# Shaping a nanobody against EngB

EngB is a probable GTP-binding protein from bacteria. The binder here is a nanobody, a single antibody domain with three binding loops called CDR1, CDR2 and CDR3.

Target sequence: MDITSAEFVKGVVGSDGILFDGVPQVAFIGRSNVGKSSVINSLVNRNKLVKVGKKPGKTTELNFFSINERQVYFVDLPGYGYAKLGPSQRESIEKLISWYLLYSEVKPKMVVLILDIKAGVTDFDQQTIAMLKEQGHSFVIVANKIDKLNQKERSLRMSEIRKEAGTEEVIAYSAKDKKGVEELLAAIS

Starting nanobody: EVQLVESGGGLVQAGGSLRLFCAASGFTFIFYFMAWLRQAPGKRREWVALINAANTATYADSVKDRFTISRDNAKNTVSLQMNSLKPEDTAIYFCARRDDGDYDLWGQGTQVTVSS

Backbone model:
Amino acid sequence: MDITSAEFVKGVVGSDGILFDGVPQVAFIGRSNVGKSSVINSLVNRNKLVKVGKKPGKTTELNFFSINERQVYFVDLPGYGYAKLGPSQRESIEKLISWYLLYSEVKPKMVVLILDIKAGVTDFDQQTIAMLKEQGHSFVIVANKIDKLNQKERSLRMSEIRKEAGTEEVIAYSAKDKKGVEELLAAIS
Amino acid sequence: EVQLVESGGGLVQAGGSLRLFCAASGFTFIFYFMAWLRQAPGKRREWVALINAANTATYADSVKDRFTISRDNAKNTVSLQMNSLKPEDTAIYFCARRDDGDYDLWGQGTQVTVSS
């Protein structure tokens, strides 16, 4: 798809009419600090549609963005696994994510799991993958920040990620260099 | 309150069986690997079994084929079925949560004693 417009609609913390208004959803999920906001912004070719560099865990909402005047929603889930959060804030984030993926009855068209290529598939990523597979959600993995690796390192890390994740659906990505954008657009179309 | 509480330990004869239970509360259970570890008198704490959100388990060689770890994500519980127990299985058994490669939450432990 070609993205021609992208606008913030609203944040939700639970059941809301936007979840079932007939517009397909593409959900974005990942650990804090993997560059999830930068990936979304690079996809929509917009500066700062999704705020970059905000402190992890400040947003405990599902943020809905209307793409091409409601052709699809991008749903930005809060980042998980940030160690500096208190137990209550961590639990709130985890409950909202698990509610959306497991209990909301929303069936996203695609779930995009963003990870940092250097960190690879962390414990939280493995648990998220297991959850997605068990629920039958379609998903693709984005290995972000490939600009920090040379071509040999990148090839090795990508092979390791596919093995660890148990899937070939892994896209090499750089939000900084805008590499992988066309592949990701094709995967969510 | 974030906690893990073990139960089910006791005295059993060699060749016997026990089932340990761990109740988890105060966190979103499905997001974490759960584990059992044990510590025999005078020994370092050693890993016994690990289980992910989808009930995929791995085991230490010393307990493989005798012990079974399982989890119930609806009840927030982990269990360890221990069969064909040997005197060398005598230890305090701990339930633990794994957070990004480290065990960051522990139960109080439950004693398992296997007599000859």

The site is mostly helical, taking in target residues from R90 to Y103 and from D123 to E134, with R31, Y80 and T122 on loops. Residues are numbered sequentially along each chain, not by an antibody scheme.

All structures and binding outcomes here come from computation, not measurement. Each candidate mutates the working design, meaning the best so far, and is compared with it. We begin with the starting nanobody, which has no reliably predicted position on EngB.

## 1. What does F31S+F33G do in CDR1?

Result: The pair is predicted to be harmful. Two aromatic rings give way to a small polar serine and a glycine with no side chain. The nanobody's placement is uncertain before and after, so contacts cannot explain the decline, and neither mutation can be singled out. Both are dropped.

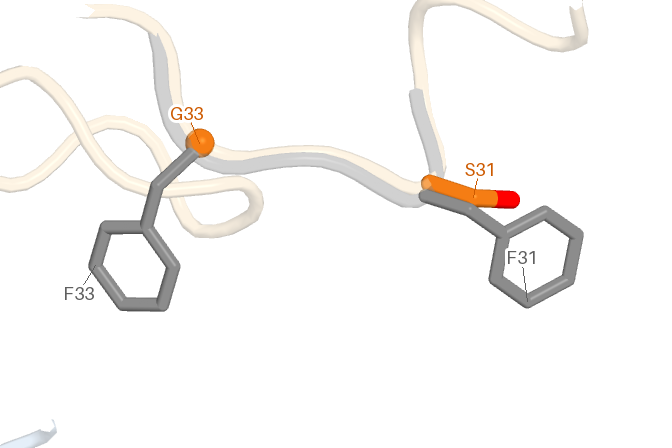
F31S+F33G, with no target residue near enough to draw; close-ups show old side chains in gray, new ones in orange and target residues in blue. The close-ups each come from a single predicted structure, whose polar contacts are dashed; the text counts only contacts that most of the models share.

## 2. How does F31T fare in the same loop?

Result: This mutation is predicted to be harmful and is set aside. Threonine is short, branched and polar, with much less surface to bury than phenylalanine. That may be the cost, but there is no dependable binding geometry to check it against.

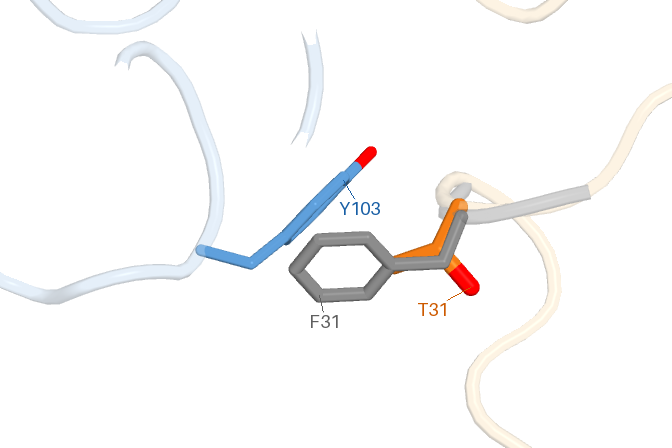
F31T with target Y103, the old binder overlaid on the new pose.

## 3. What happens with R98D in CDR3?

Result: The swap is predicted to be harmful. It turns a long, positive side chain into a short, negative one. Neither version settles on the target, so no particular contact accounts for the outcome. The binder keeps R98.

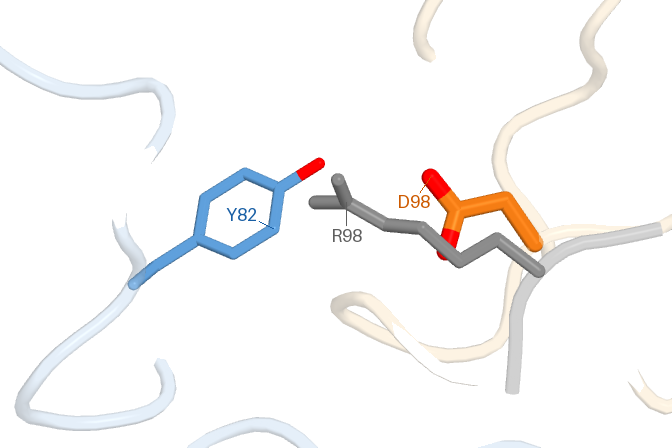
R98D with target Y82, the old binder overlaid on the new pose.

## 4. What about G26T at the start of CDR1?

Result: G26T is predicted to be harmless, leaving things about level. Glycine had no reliable contacts, and the new threonine only grazes target E91, which suggests a position at the rim of the site. The working design stays as it is.

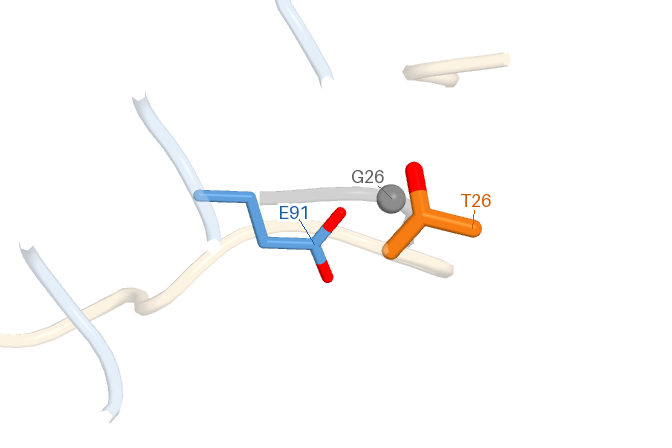
G26T beside target E91.

## 5. How does F33N change CDR1?

Result: On its own, this mutation is predicted to be harmful. A small polar amide replaces a hydrophobic ring, perhaps removing useful nonpolar surface. With the placement still unresolved, that remains a guess, and the mutation is discarded.

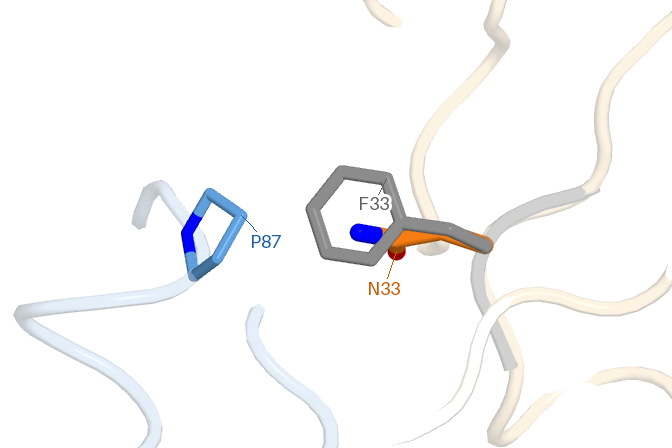
F33N with target P87, the old binder overlaid on the new pose.

## 6. What does F31W do in CDR1?

Result: Tryptophan is predicted to be helpful, and it enters the working design.

Where F31 had no trustworthy contacts, W31 nestles against target Y80, E94, I97, F124 and M131, and donates a hydrogen bond to the backbone of E94. This largely hydrophobic patch joins the two helical stretches. A broad indole ring plausibly spans it better than phenylalanine, and far better than the short serine and threonine.

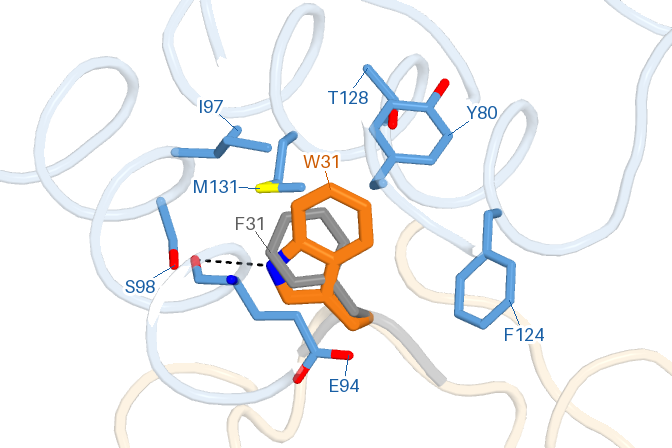
F31W among target Y80, E94, I97, F124 and M131.

## 7. What follows from G101V in CDR3?

Result: The mutation is predicted to be very harmful, so glycine stays. Binder G101 makes a backbone hydrogen bond to target D123, and with valine the nanobody no longer has a convincing placement. Glycine can adopt backbone angles and fit spaces that a branched residue cannot, and the loop may need one of those freedoms here.

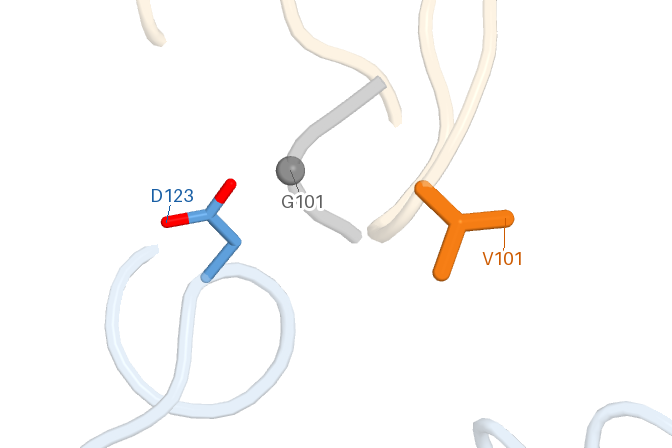
G101V near target D123.

## 8. How does A53F play out in CDR2?

Result: Phenylalanine is predicted to be very helpful and is carried forward.

Binder A53 offers just a backbone hydrogen bond to target Q127. F53 keeps that bond and lays its ring against target L102, A130, M131 and E134, apparently covering a mostly nonpolar surface that a methyl group cannot reach. Elsewhere, binder Y32 comes to rest on target F124, and binder D100 no longer sits close to the like-charged target D123.

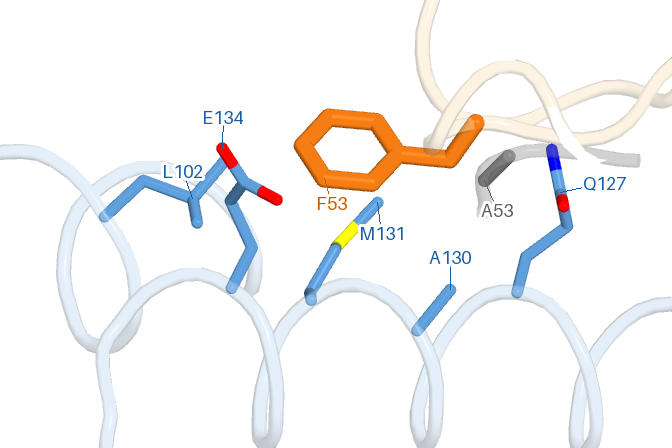
A53F with target L102, Q127, A130, M131 and E134.

## 9. What does G26E+N52T do across CDR1 and CDR2?

Result: Together they are predicted to be very harmful, and neither is kept.

Binder position 26 only skims target E91 either way. N52 brushes target Q127 and A130, while T52 brushes Q127 alone. The clearest loss is the backbone hydrogen bond from binder I30 to Q127. Glutamate might be repelled by E91, or threonine might nudge the loops, but this candidate cannot separate the two.

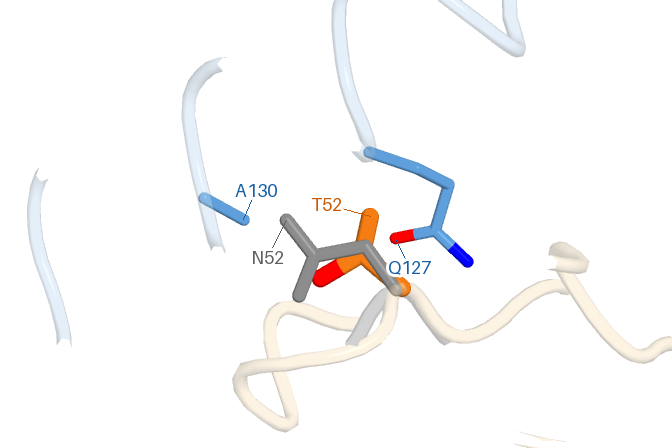
N52T near target Q127 and A130.

## 10. What about F33L in CDR1?

Result: Leucine is predicted to be helpful and joins the working design.

Like the phenylalanine before it, L33 lies against target D123, Q126 and Q127. The difference appears next door, where binder R98 now presses against D123. Leucine may leave more room for that approach while keeping the hydrophobic bulk that asparagine and glycine lack.

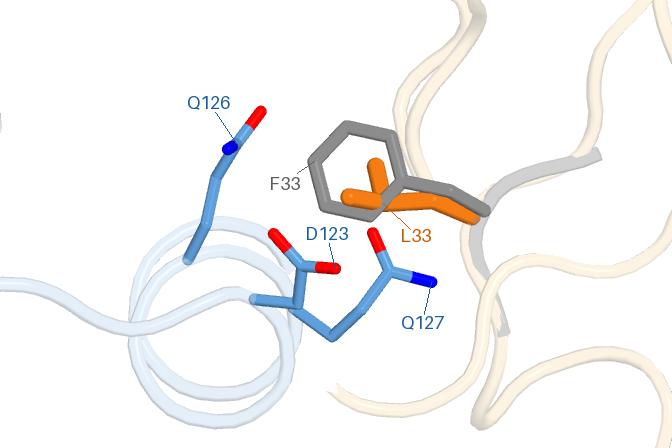
F33L against target D123, Q126 and Q127.

## 11. How does F27E fare in CDR1?

Result: This mutation is predicted to be harmful, and F27 remains.

The phenylalanine hardly reaches target E91, whereas E27 leans on target K95 and forms a salt bridge with it. Binder T28 gains a hydrogen bond to target E94, and binder D100 gains a backbone one to target D123, though binder R98 loses its snug fit there.

These contacts do not readily explain a decline. F27 may support CDR1 from within, and an exposed salt bridge often earns little because both charges already interact well with water.

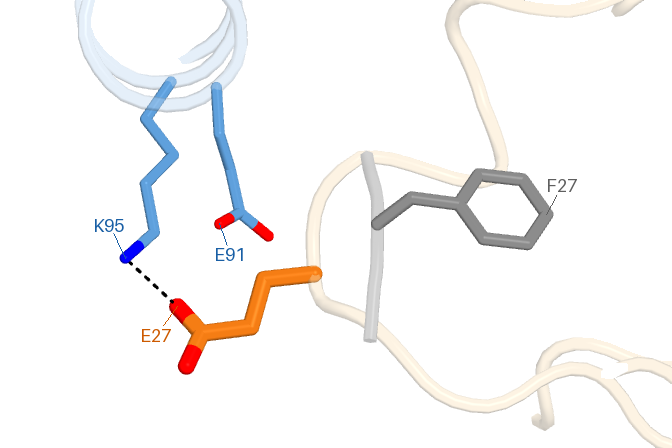
F27E with target E91 and K95, the old binder overlaid on the new pose.

## 12. What happens with F53W+D99E in CDR2 and CDR3?

Result: The combination is predicted to be very harmful and is dropped.

W53 touches the same target residues as F53 and keeps the backbone bond to Q127. E99 preserves the salt bridge that D99 makes with target R90 and adds contact with target F124. Binder D100 also gains a backbone hydrogen bond to target D123. The contacts leave the setback unexplained. Either larger side chain could strain the fit.

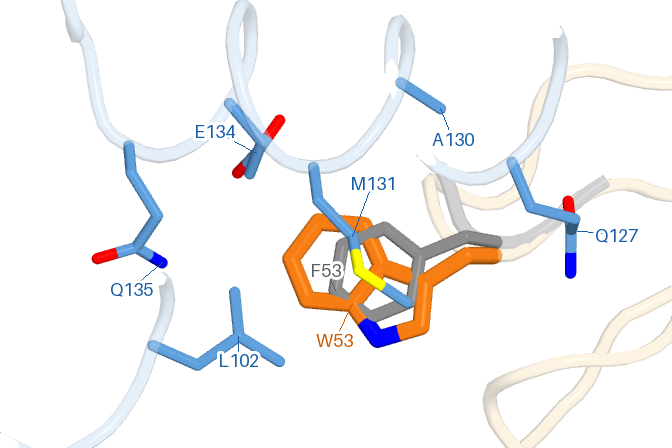
F53W with target L102, Q127, A130, M131 and E134.

## 13. What does L33H+F53L do in CDR1 and CDR2?

Result: This pair is predicted to be very harmful, so the working design is unchanged.

Binder L33 had covered target D123, Q126 and Q127, and F53 the patch around target L102 and M131. After the swap, the nanobody cannot be placed with confidence. Histidine adds polarity and leucine gives up a flat ring, and either or both could be responsible.

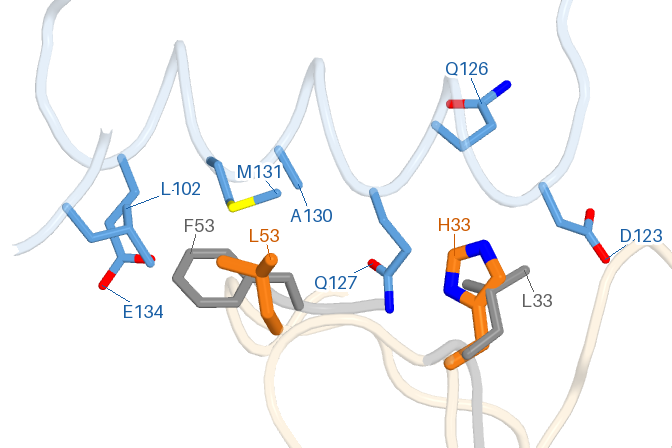
L33H+F53L with target L102, D123, Q126, Q127, A130, M131 and E134.

## 14. How does W31M compare in CDR1?

Result: Methionine is predicted to be harmless, with about the same outcome as tryptophan, which stays.

M31 still meets target Y80, E94, F124 and M131 but misses I97. Binder Y32 loses its contact with F124, while binder I30 picks up target S98 and binder D100 gains a backbone hydrogen bond to target D123. At least in this design, a long, flexible hydrophobic chain seems able to stand in for the ring.

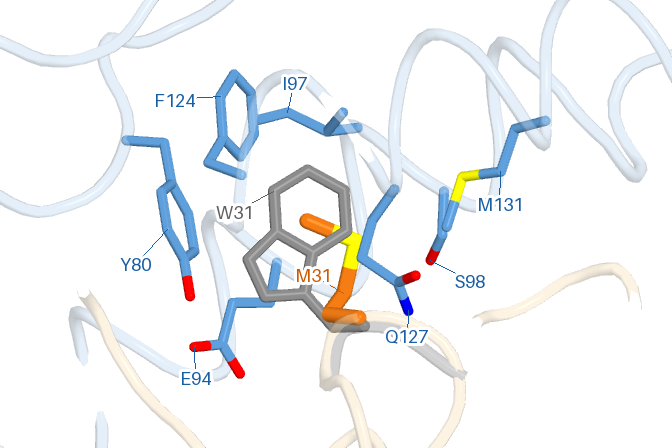
W31M among target Y80, E94, I97, F124 and M131.

## 15. What follows from F53Q in CDR2?

Result: Glutamine is predicted to be very harmful and is not adopted. The ring's contacts with target L102, A130, M131 and E134 give way to an uncertain placement of the whole nanobody. Glutamine has length, but its polar tip is probably a poor match for this mostly nonpolar surface.

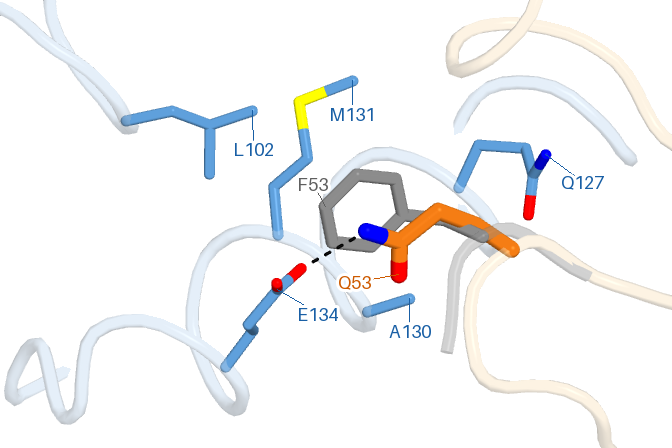
F53Q with target L102, Q127, A130, M131 and E134.

## 16. What about R98L in CDR3?

Result: The change is predicted to be very harmful, and arginine stays. Binder R98 both rests against target D123 and forms a salt bridge with it. With leucine, no reliable binding mode emerges. Since the earlier aspartate also fared worse, arginine's positive charge and reach likely matter here.

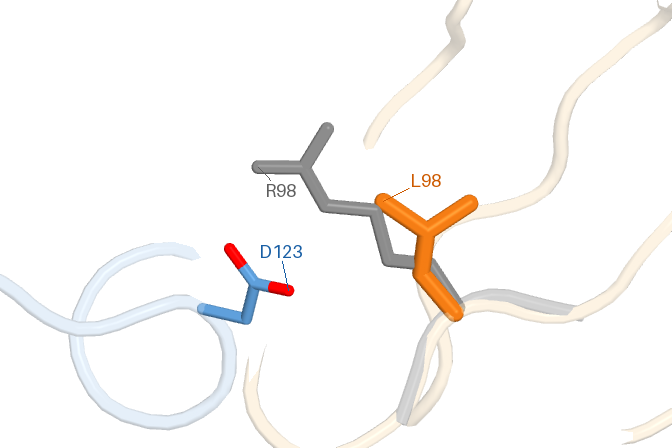
R98L near target D123, the variant overlaid on the earlier design's pose.

## 17. What does T28Y+D102P do across CDR1 and CDR3?

Result: The pair is predicted to be helpful, and both mutations are carried forward.

Binder T28 touches only target E94, while Y28 stretches along the helix over E91, E94, K95 and S98. A tyrosine ring can lie on the carbon stems of charged residues while its hydroxyl stays in water. Binder position 102 has no lasting target contact as either residue, though proline may stiffen CDR3.

Binder I30 also gains contact with target M131, and binder D100 gains hydrogen bonds to target T122 and the backbone of D123. Neither mutation is tested alone, so the credit cannot be divided.

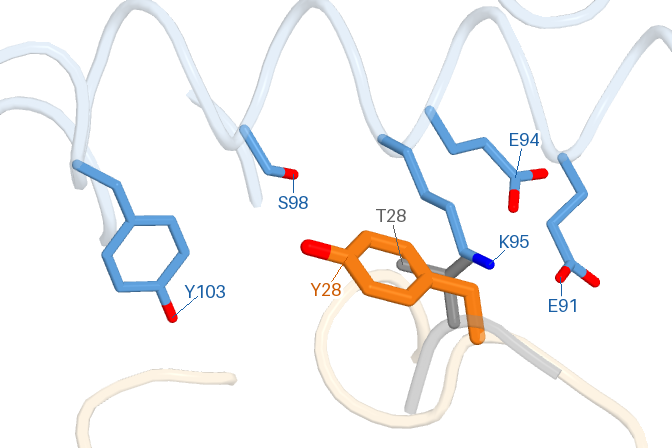
T28Y along target E91, E94, K95 and S98.

## 18. How does F53A play out in CDR2?

Result: Returning to alanine is predicted to be very harmful, so F53 stays. The backbone hydrogen bond to target Q127 survives, but the contacts with target L102, A130, M131 and E134 vanish, and binder I30 loses touch with M131. This mirrors candidate 8 and points to the ring itself as the source of that gain.

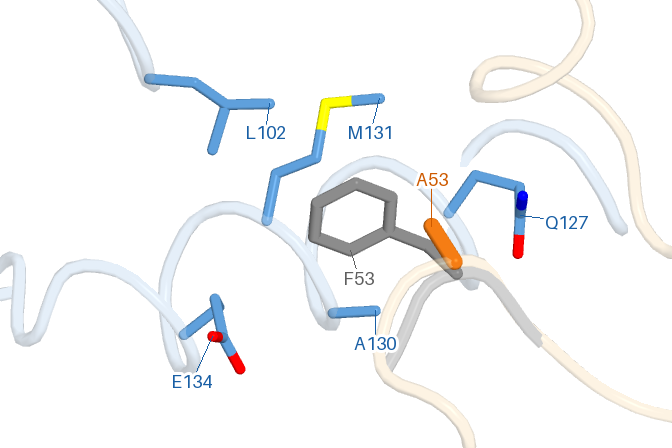
F53A with target L102, Q127, A130, M131 and E134.

## The final design

The best design overall is candidate 17, which carries T28Y+F31W+F33L+A53F+D102P. It is predicted to be far better than the starting nanobody, with a confidently modelled interface.

Final sequence: EVQLVESGGGLVQAGGSLRLFCAASGFYFIWYLMAWLRQAPGKRREWVALINFANTATYADSVKDRFTISRDNAKNTVSLQMNSLKPEDTAIYFCARRDDGPYDLWGQGTQVTVSS

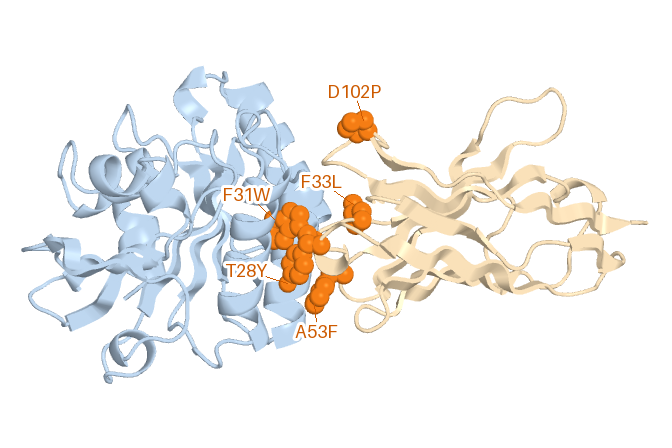
The final complex, with the target in pale blue, the binder in pale orange and side chains that differ from the start as orange spheres.

## What EngB wants from a binder

The predictions favor covering two neighboring hydrophobic patches. Binder position 31 fills the one around target Y80, I97, F124 and M131, where tryptophan or methionine serves. Position 53 covers the one around target L102, A130 and M131, and phenylalanine is the best-supported choice. Tryptophan and leucine at 53 appear only in unfavorable pairs, so their own effects remain open.

Beside these, the predictions favor leucine at binder position 33, and tyrosine at 28 in company with proline at 102. Binder Y32 hydrogen-bonds to target E94, and the backbones of I30, Y32 and F53 all bond to target Q127.

CDR3 handles the charged side of the site. Binder R98 pairs with target D123, D99 with target R90, and D100 with target R31, although D100 also sits near the like charge of D123. Glycine at 101 adds a backbone bond to D123.

The predictions argue against short polar residues at binder positions 31 and 33, alanine or glutamine at 53, losing the arginine at 98, valine at 101, and trading F27 for a surface salt bridge.